Interviewer: The target is a DUF2835 family protein: MPSLSLTLNLSPETLHRLYREPVQVVHAVADDGRRVQFPVSAIRPYITRDGVKGRFELVFSDSFRLLELRRLG

The starting binder is a nanobody: EVQLVESGGGLVQAGESLRLSCAASGSLLGTLAMGWYRQPPGKQREGVAAILLRSVIMYAESVKGRFAISKANAKNTVYLQMNSLRPEDTAVYYCKVALVNRDYWGQGTQVTVSS

Modelled complex:
Amino acid sequence: MPSLSLTLNLSPETLHRLYREPVQVVHAVADDGRRVQFPVSAIRPYITRDGVKGRFELVFSDSFRLLELRRLG
Amino acid sequence: EVQLVESGGGLVQAGESLRLSCAASGSLLGTLAMGWYRQPPGKQREGVAAILLRSVIMYAESVKGRFAISKANAKNTVYLQMNSLRPEDTAVYYCKVALVNRDYWGQGTQVTVSS
Repeated sequence: MPSLSLTLNLSPETLHRLYREPVQVVHAVADDGRRVQFPVSAIRPYITRDGVKGRFELVFSDSFRLLELRRLG
Repeated sequence: EVQLVESGGGLVQAGESLRLSCAASGSLLGTLAMGWYRQPPGKQREGVAAILLRSVIMYAESVKGRFAISKANAKNTVYLQMNSLRPEDTAVYYCKVALVNRDYWGQGTQVTVSS
């Protein structure tokens, strides 16, 4: 099962903009260089006053669905 | 508000190939996944192959090395190249497009592999 790690450094200003969009997705570049987009809801557990910062792993199900964004560090 | 049209199914002999197409139209902004599922006779629908998050490709173990998924972005079309077909691959194949808030399914195309 593939997994994909990435680093996020989203400012509070960026979060405000993302939540105002008609389609609420995060665009990111994974550690291996691939461009991904995933729902803003996935970062919700990690939002602080400083935005979202850290290293994360995208976790998928066997039925080809994104299950969660898991913090690594 | 998304419409999906599958094509390319049919009857083939074991060992032959087929290529399925799924053309998507409508409001596709925020697409999270495009892929193929199948429902064998008398069984539940199962995942076959998908392109997730624009760039992550997954396959069911039973089709790895034989099937290949690809996408023509200019046509909003996803393909499933099915090589070395086996009778066990006989199923109705469904295209799925997943958006943030809901999934859309095609009506399905029958693939029958005779021995």

Where do they meet?

Designer: Mostly along the target's strands and a loop carrying its Phe64. Numbering runs sequentially along each chain, not by an antibody scheme. The binder's CDR2 covers a hydrophobic patch including target Val36, Phe38, Leu58, Phe60 and Phe64, and hydrogen-bonds to the backbone of target Arg35 and Gln37. All structures and outcomes here are computed, not measured.

Interviewer: What does Leu52Pro + Leu53Ile + Val56Lys do?

Designer: All three original residues touch target Phe60, and binder Leu53 also pairs backbones with target Gln37. Predicted affinity is far lower, and no reliable pose emerges. Proline may distort the loop, or lysine may bring charge onto the patch.

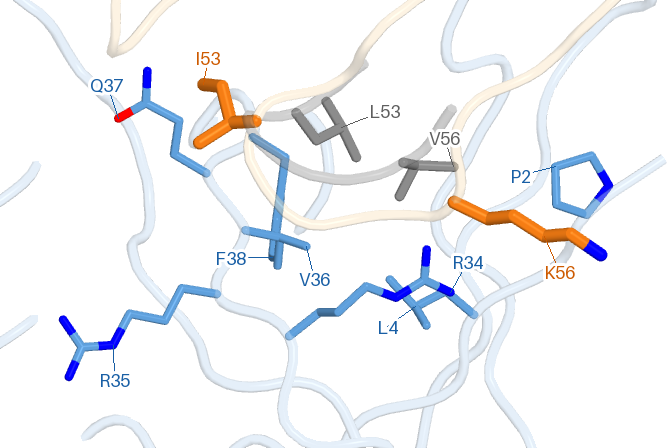
Leu53Ile + Val56Lys overlaid on the earlier pose near target Val36, Gln37 and Phe38, with old side chains gray, new ones orange and target residues blue. Here and below, any dashes link polar atoms that lie close in one sampled model; a bond that most other predictions lack is treated as absent in the text.

Interviewer: And Met58Val + Tyr59Leu?

Designer: Binder Met58 lies against target Met1, Pro2, Phe60 and Phe64, while Tyr59 only grazes that Phe64. Predicted affinity is lower. Valine retains target Pro2 and Phe64 but seems too short to reach the others.

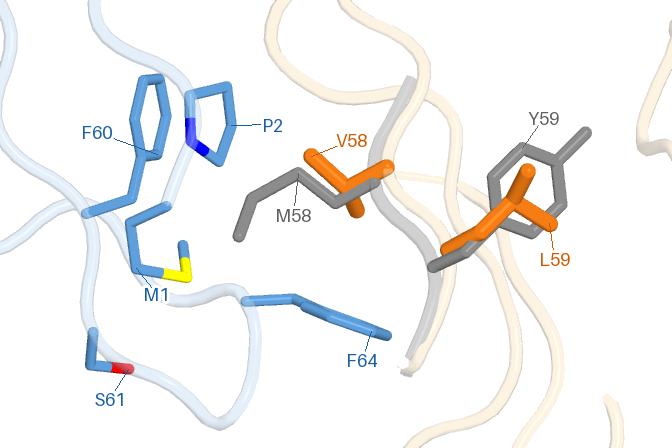
Met58Val + Tyr59Leu beside target Met1, Pro2, Phe60 and Phe64.

Interviewer: What about Thr31Asn + Met58Asn?

Designer: Binder Thr31 bonds to target Gln37 through its backbone, and Met58 covers target Phe60 and Phe64. This step has far lower predicted affinity and no dependable pose. A short polar amide probably suits those rings poorly, though either substitution could contribute.

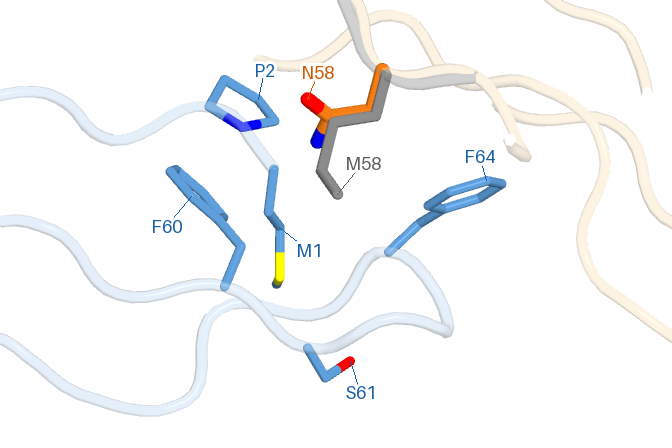
Met58Asn overlaid on the earlier pose near target Pro2, Phe60 and Phe64.

Interviewer: How does Arg54Leu + Tyr59Asp fare?

Designer: Binder Arg54 rests on target Gln37, and Tyr59 is peripheral. Predicted affinity is essentially unchanged, so the starting design remains the parent sequence. Leucine keeps the Gln37 contact, although binder Val56 loses target Pro2. Neither original side chain appears essential.

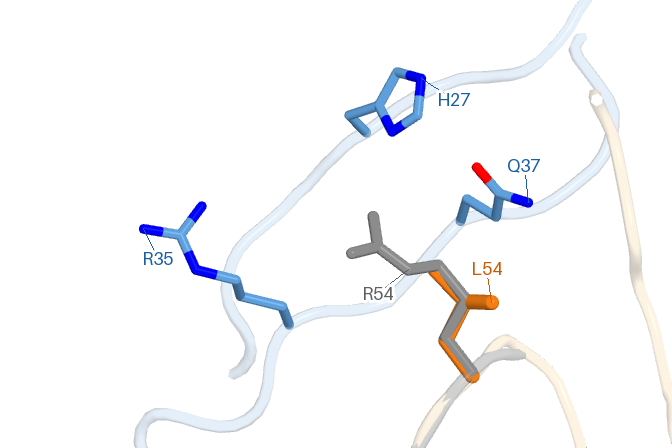
Arg54Leu beside target His27, Arg35 and Gln37.

Interviewer: And Leu29Ser + Arg54Gly + Asn101Asp?

Designer: Binder Leu29 touches target Val23, Arg54 touches target Gln37, and Asn101 has no stable partner. Predicted affinity is higher, and this becomes the parent sequence. Serine only brushes Val23, glycine brushes target Arg35, and aspartate stays unengaged. The contacts don't explain the gain, though glycine might ease the CDR2 turn.

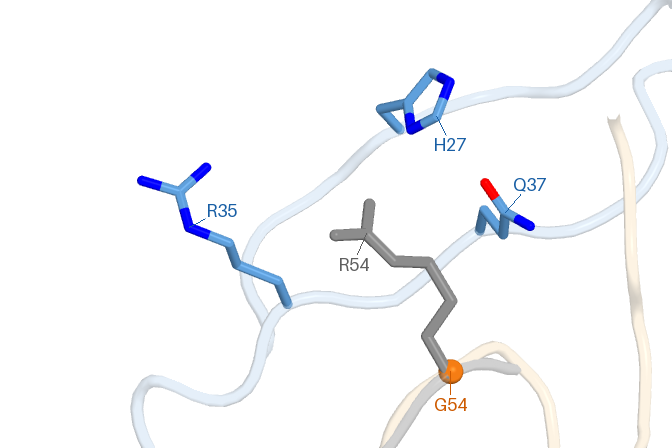
Arg54Gly beside target His27, Arg35 and Gln37.

Interviewer: What happens with Leu53Phe + Val56Met?

Designer: Binder Leu53 sits among target Val36, Gln37, Phe38, Leu58 and Phe60, while Val56 meets target Pro2 and Phe60. Predicted affinity is much lower. The new ring keeps only Val36 and Gln37, and binder Ser55 loses its bond to target Arg35. Methionine adds target Leu4 and Arg34, but the combined bulk probably unseats the loop.

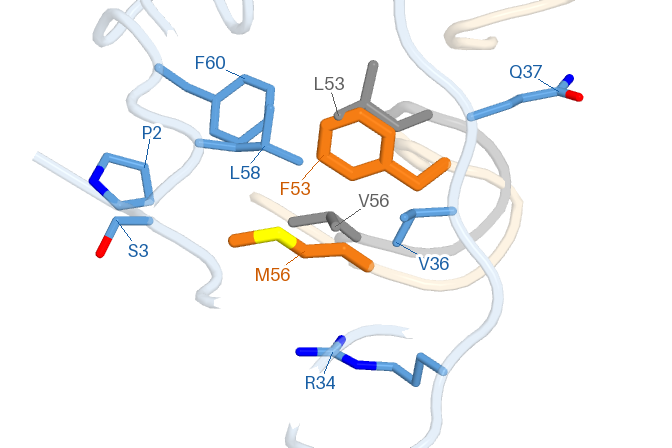
Leu53Phe + Val56Met near target Val36, Gln37, Leu58 and Phe60.

Interviewer: And Ser29Gly + Leu52Ile?

Designer: Binder Ser29 skims target Val23, and Leu52 spans target Phe60 and Phe64. The result is lower predicted affinity. Isoleucine misses Phe64, and neighbouring binder residues lose packing on target Arg34, Gln37 and Phe38, although binder Leu32 picks up Gln37. Branching near the backbone may shift CDR2.

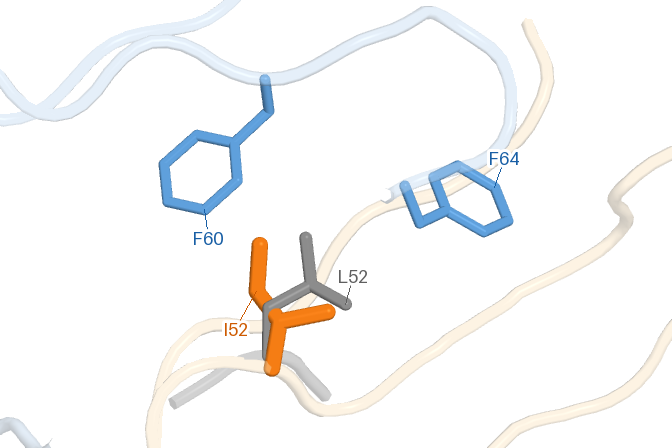
Leu52Ile beside target Phe60 and Phe64.

Interviewer: What of Leu32Arg + Leu52Val + Tyr59Met?

Designer: Binder Leu32 touches target Phe38 and Pro39, Leu52 bridges target Phe60 and Phe64, and Tyr59 remains marginal. Predicted affinity comes out far lower. Arginine loses Phe38, valine loses Phe64, and binder Thr31 loses its backbone bond. Valine may share isoleucine's shape problem, but its effect isn't isolated.

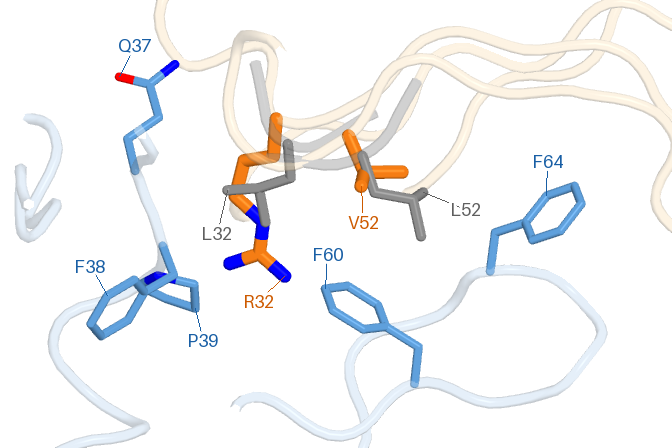
Leu32Arg + Leu52Val near target Phe38, Pro39, Phe60 and Phe64.

Interviewer: And Thr31Leu + Asp101Ser?

Designer: Binder Thr31 has its backbone bond to target Gln37, while Asp101 makes no lasting contact. Predicted affinity is higher, so both substitutions enter the parent sequence. Leucine keeps that bond and serine finds no partner, leaving the gain unexplained.

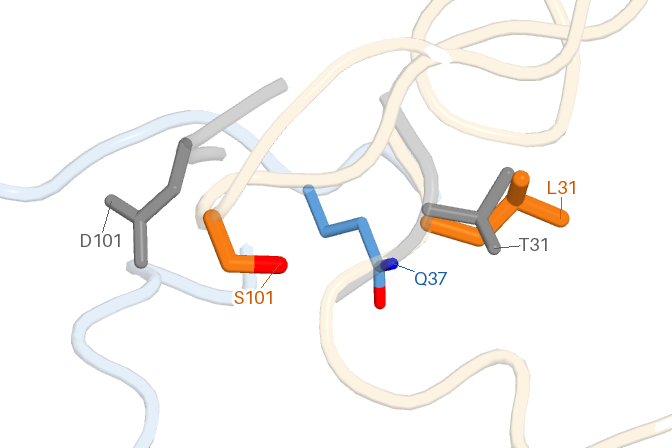
Thr31Leu + Asp101Ser shown with target Gln37.

Interviewer: How about Leu52Glu + Gly54Asp?

Designer: Binder Leu52 lies on target Phe60 and Phe64, and Gly54 hardly reaches target Arg35. Here predicted affinity is far lower. Glutamate still touches both rings and aspartate meets target Gln37, but binder Tyr37 loses Phe64. Burying a carboxylate against hydrophobic rings is probably costly, even with contact preserved.

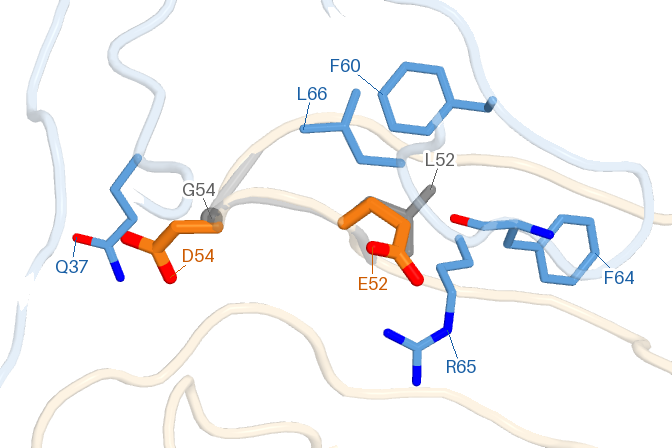
Leu52Glu + Gly54Asp near target Gln37, Phe60 and Phe64.

Interviewer: And Leu31Val + Met58Thr?

Designer: Binder Leu31 bonds to target Gln37, and Met58 now covers target Pro2, Phe60 and Phe64. This step gives much lower predicted affinity. Valine keeps the backbone bond, but threonine misses Phe60. Despite new contacts elsewhere, binder Leu53 loses target Phe38 and binder Ser55 loses target Arg34. Methionine's reach again seems important.

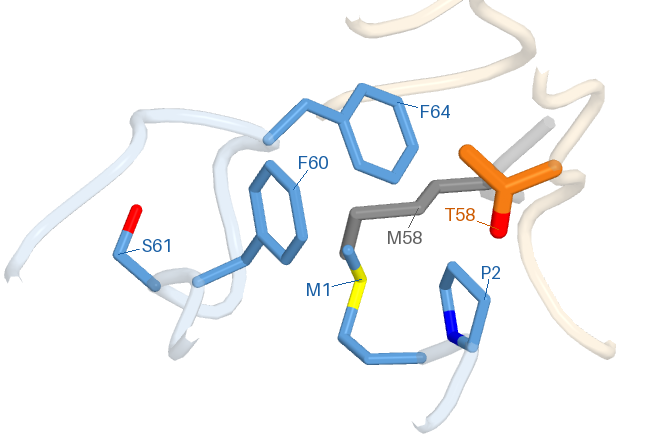
Met58Thr beside target Pro2, Phe60 and Phe64.

Interviewer: What does Leu31Ile + Ala33Leu do?

Designer: Binder Leu31 holds target Gln37 through its backbone, and Ala33 has no consistent contact. Predicted affinity is higher, making this the parent sequence. Isoleucine preserves the bond and the new leucine reaches target Phe64, although binder Leu32 loses target Phe38. Extra cover on Phe64 is a plausible cause, but the two substitutions aren't separated.

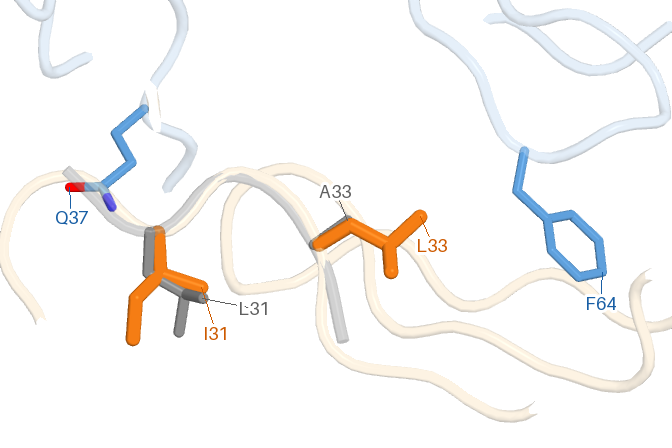
Leu31Ile + Ala33Leu near target Gln37 and Phe64.

Interviewer: And Ser29Ile + Ile31Tyr?

Designer: Binder Ser29 grazes target Val23, and Ile31 bonds to target Gln37. The pair has lower predicted affinity. The new isoleucine only skims those residues, while tyrosine loses the bond, perhaps because its ring displaces CDR1.

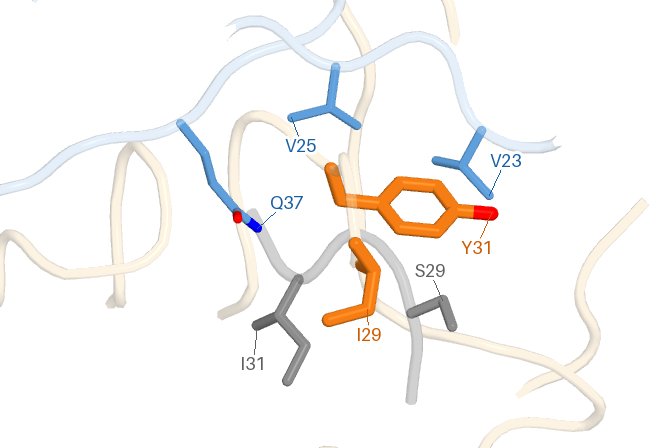
Ser29Ile + Ile31Tyr near target Val23, Val25 and Gln37.

Interviewer: What about Ser55Asn + Val56Pro?

Designer: Binder Ser55 touches target Arg34 and bonds to the backbone of target Arg35, while Val56 touches target Phe60. Predicted affinity is far lower, with no trustworthy placement of the binder. Proline restricts the backbone and lacks an amide hydrogen, so it may disrupt the loop's fit.

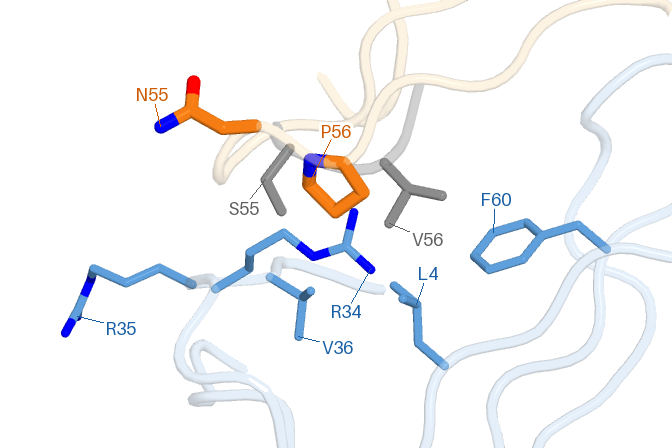
Ser55Asn + Val56Pro overlaid on the earlier pose near target Arg34, Arg35 and Phe60.

Interviewer: And Leu52Tyr + Ser55Ala?

Designer: Binder Leu52 spans target Phe60 and Phe64, and Ser55 engages target Arg34 and Arg35. Predicted affinity is much lower. Tyrosine leaves Phe64 and bonds to the backbone of target Gln37, while alanine bonds through its backbone to Arg34. Binder Leu53 loses its backbone pairing along with target Phe38 and Leu58, so the new bonds apparently cannot replace the old fit.

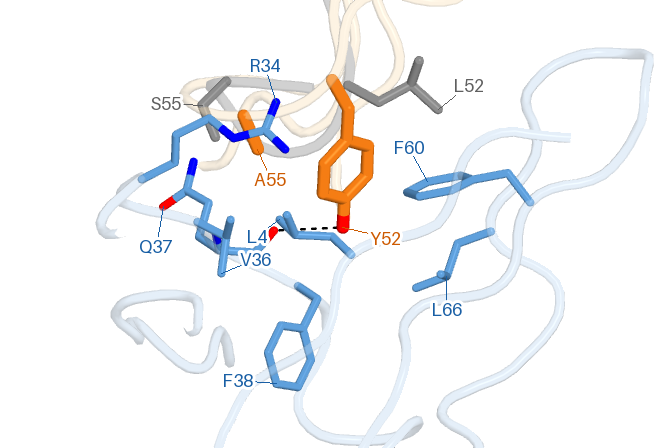
Leu52Tyr + Ser55Ala near target Arg34, Gln37, Phe38 and Phe60.

Interviewer: How does Leu33Phe + Met58Asn fare?

Designer: Both original residues touch target Phe64, and Met58 also meets target Pro2 and Phe60. Predicted affinity is far lower, and the pose is uncertain. Both variants carrying Met58Asn behave this way, which suggests a role for asparagine without clearing phenylalanine.

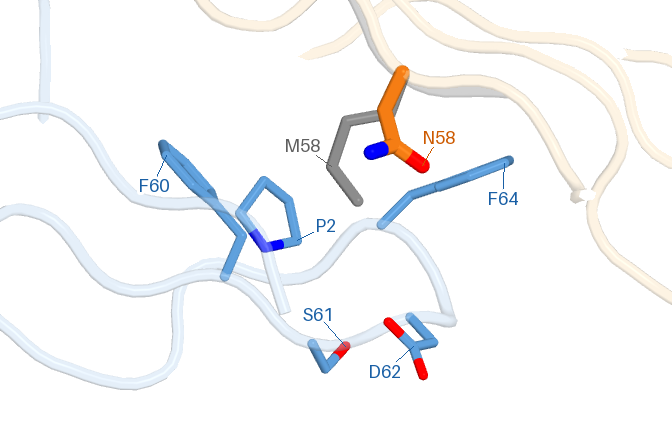
Met58Asn overlaid on the earlier pose near target Pro2, Phe60 and Phe64.

Interviewer: Which design is best overall?

Designer: The one carrying Leu29Ser + Thr31Ile + Ala33Leu + Arg54Gly + Asn101Ser, with a confidently modelled interface and far higher predicted affinity than the start: EVQLVESGGGLVQAGESLRLSCAASGSLSGILLMGWYRQPPGKQREGVAAILLGSVIMYAESVKGRFAISKANAKNTVYLQMNSLRPEDTAVYYCKVALVSRDYWGQGTQVTVSS

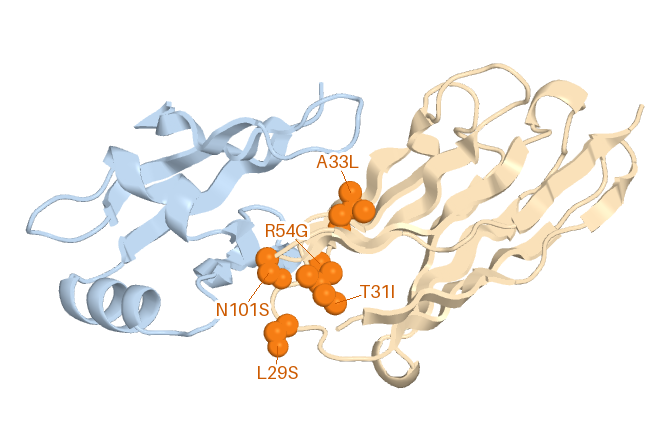
The final complex, with the target pale blue, the binder pale orange and side chains that differ from the start as orange spheres.

Interviewer: What does this target want from a binder?

Designer: The predictions favor closely fitted, nonaromatic hydrophobic side chains. Binder Leu53 fills the patch around target Phe38 and pairs backbones with target Gln37. Binder Leu52 and Met58 bridge target Phe60 and Phe64, supported by binder Val56 on the first ring and Leu33, Tyr37 and Ala50 on the second. Small, polar binder Ser55 bonds to the target's backbone, and binder Leu32 covers target Pro39. Leucine or isoleucine suits binder position 31, while small residues are accommodated at 29, 54 and 101.

Because substitutions come in groups, individual preferences are inferences. On the binder, the predictions disfavor charge, an aromatic ring or branching near the backbone at 52, extra bulk at 53 and 56, shorter side chains at 58, tyrosine at 31, and proline at 52 or 56.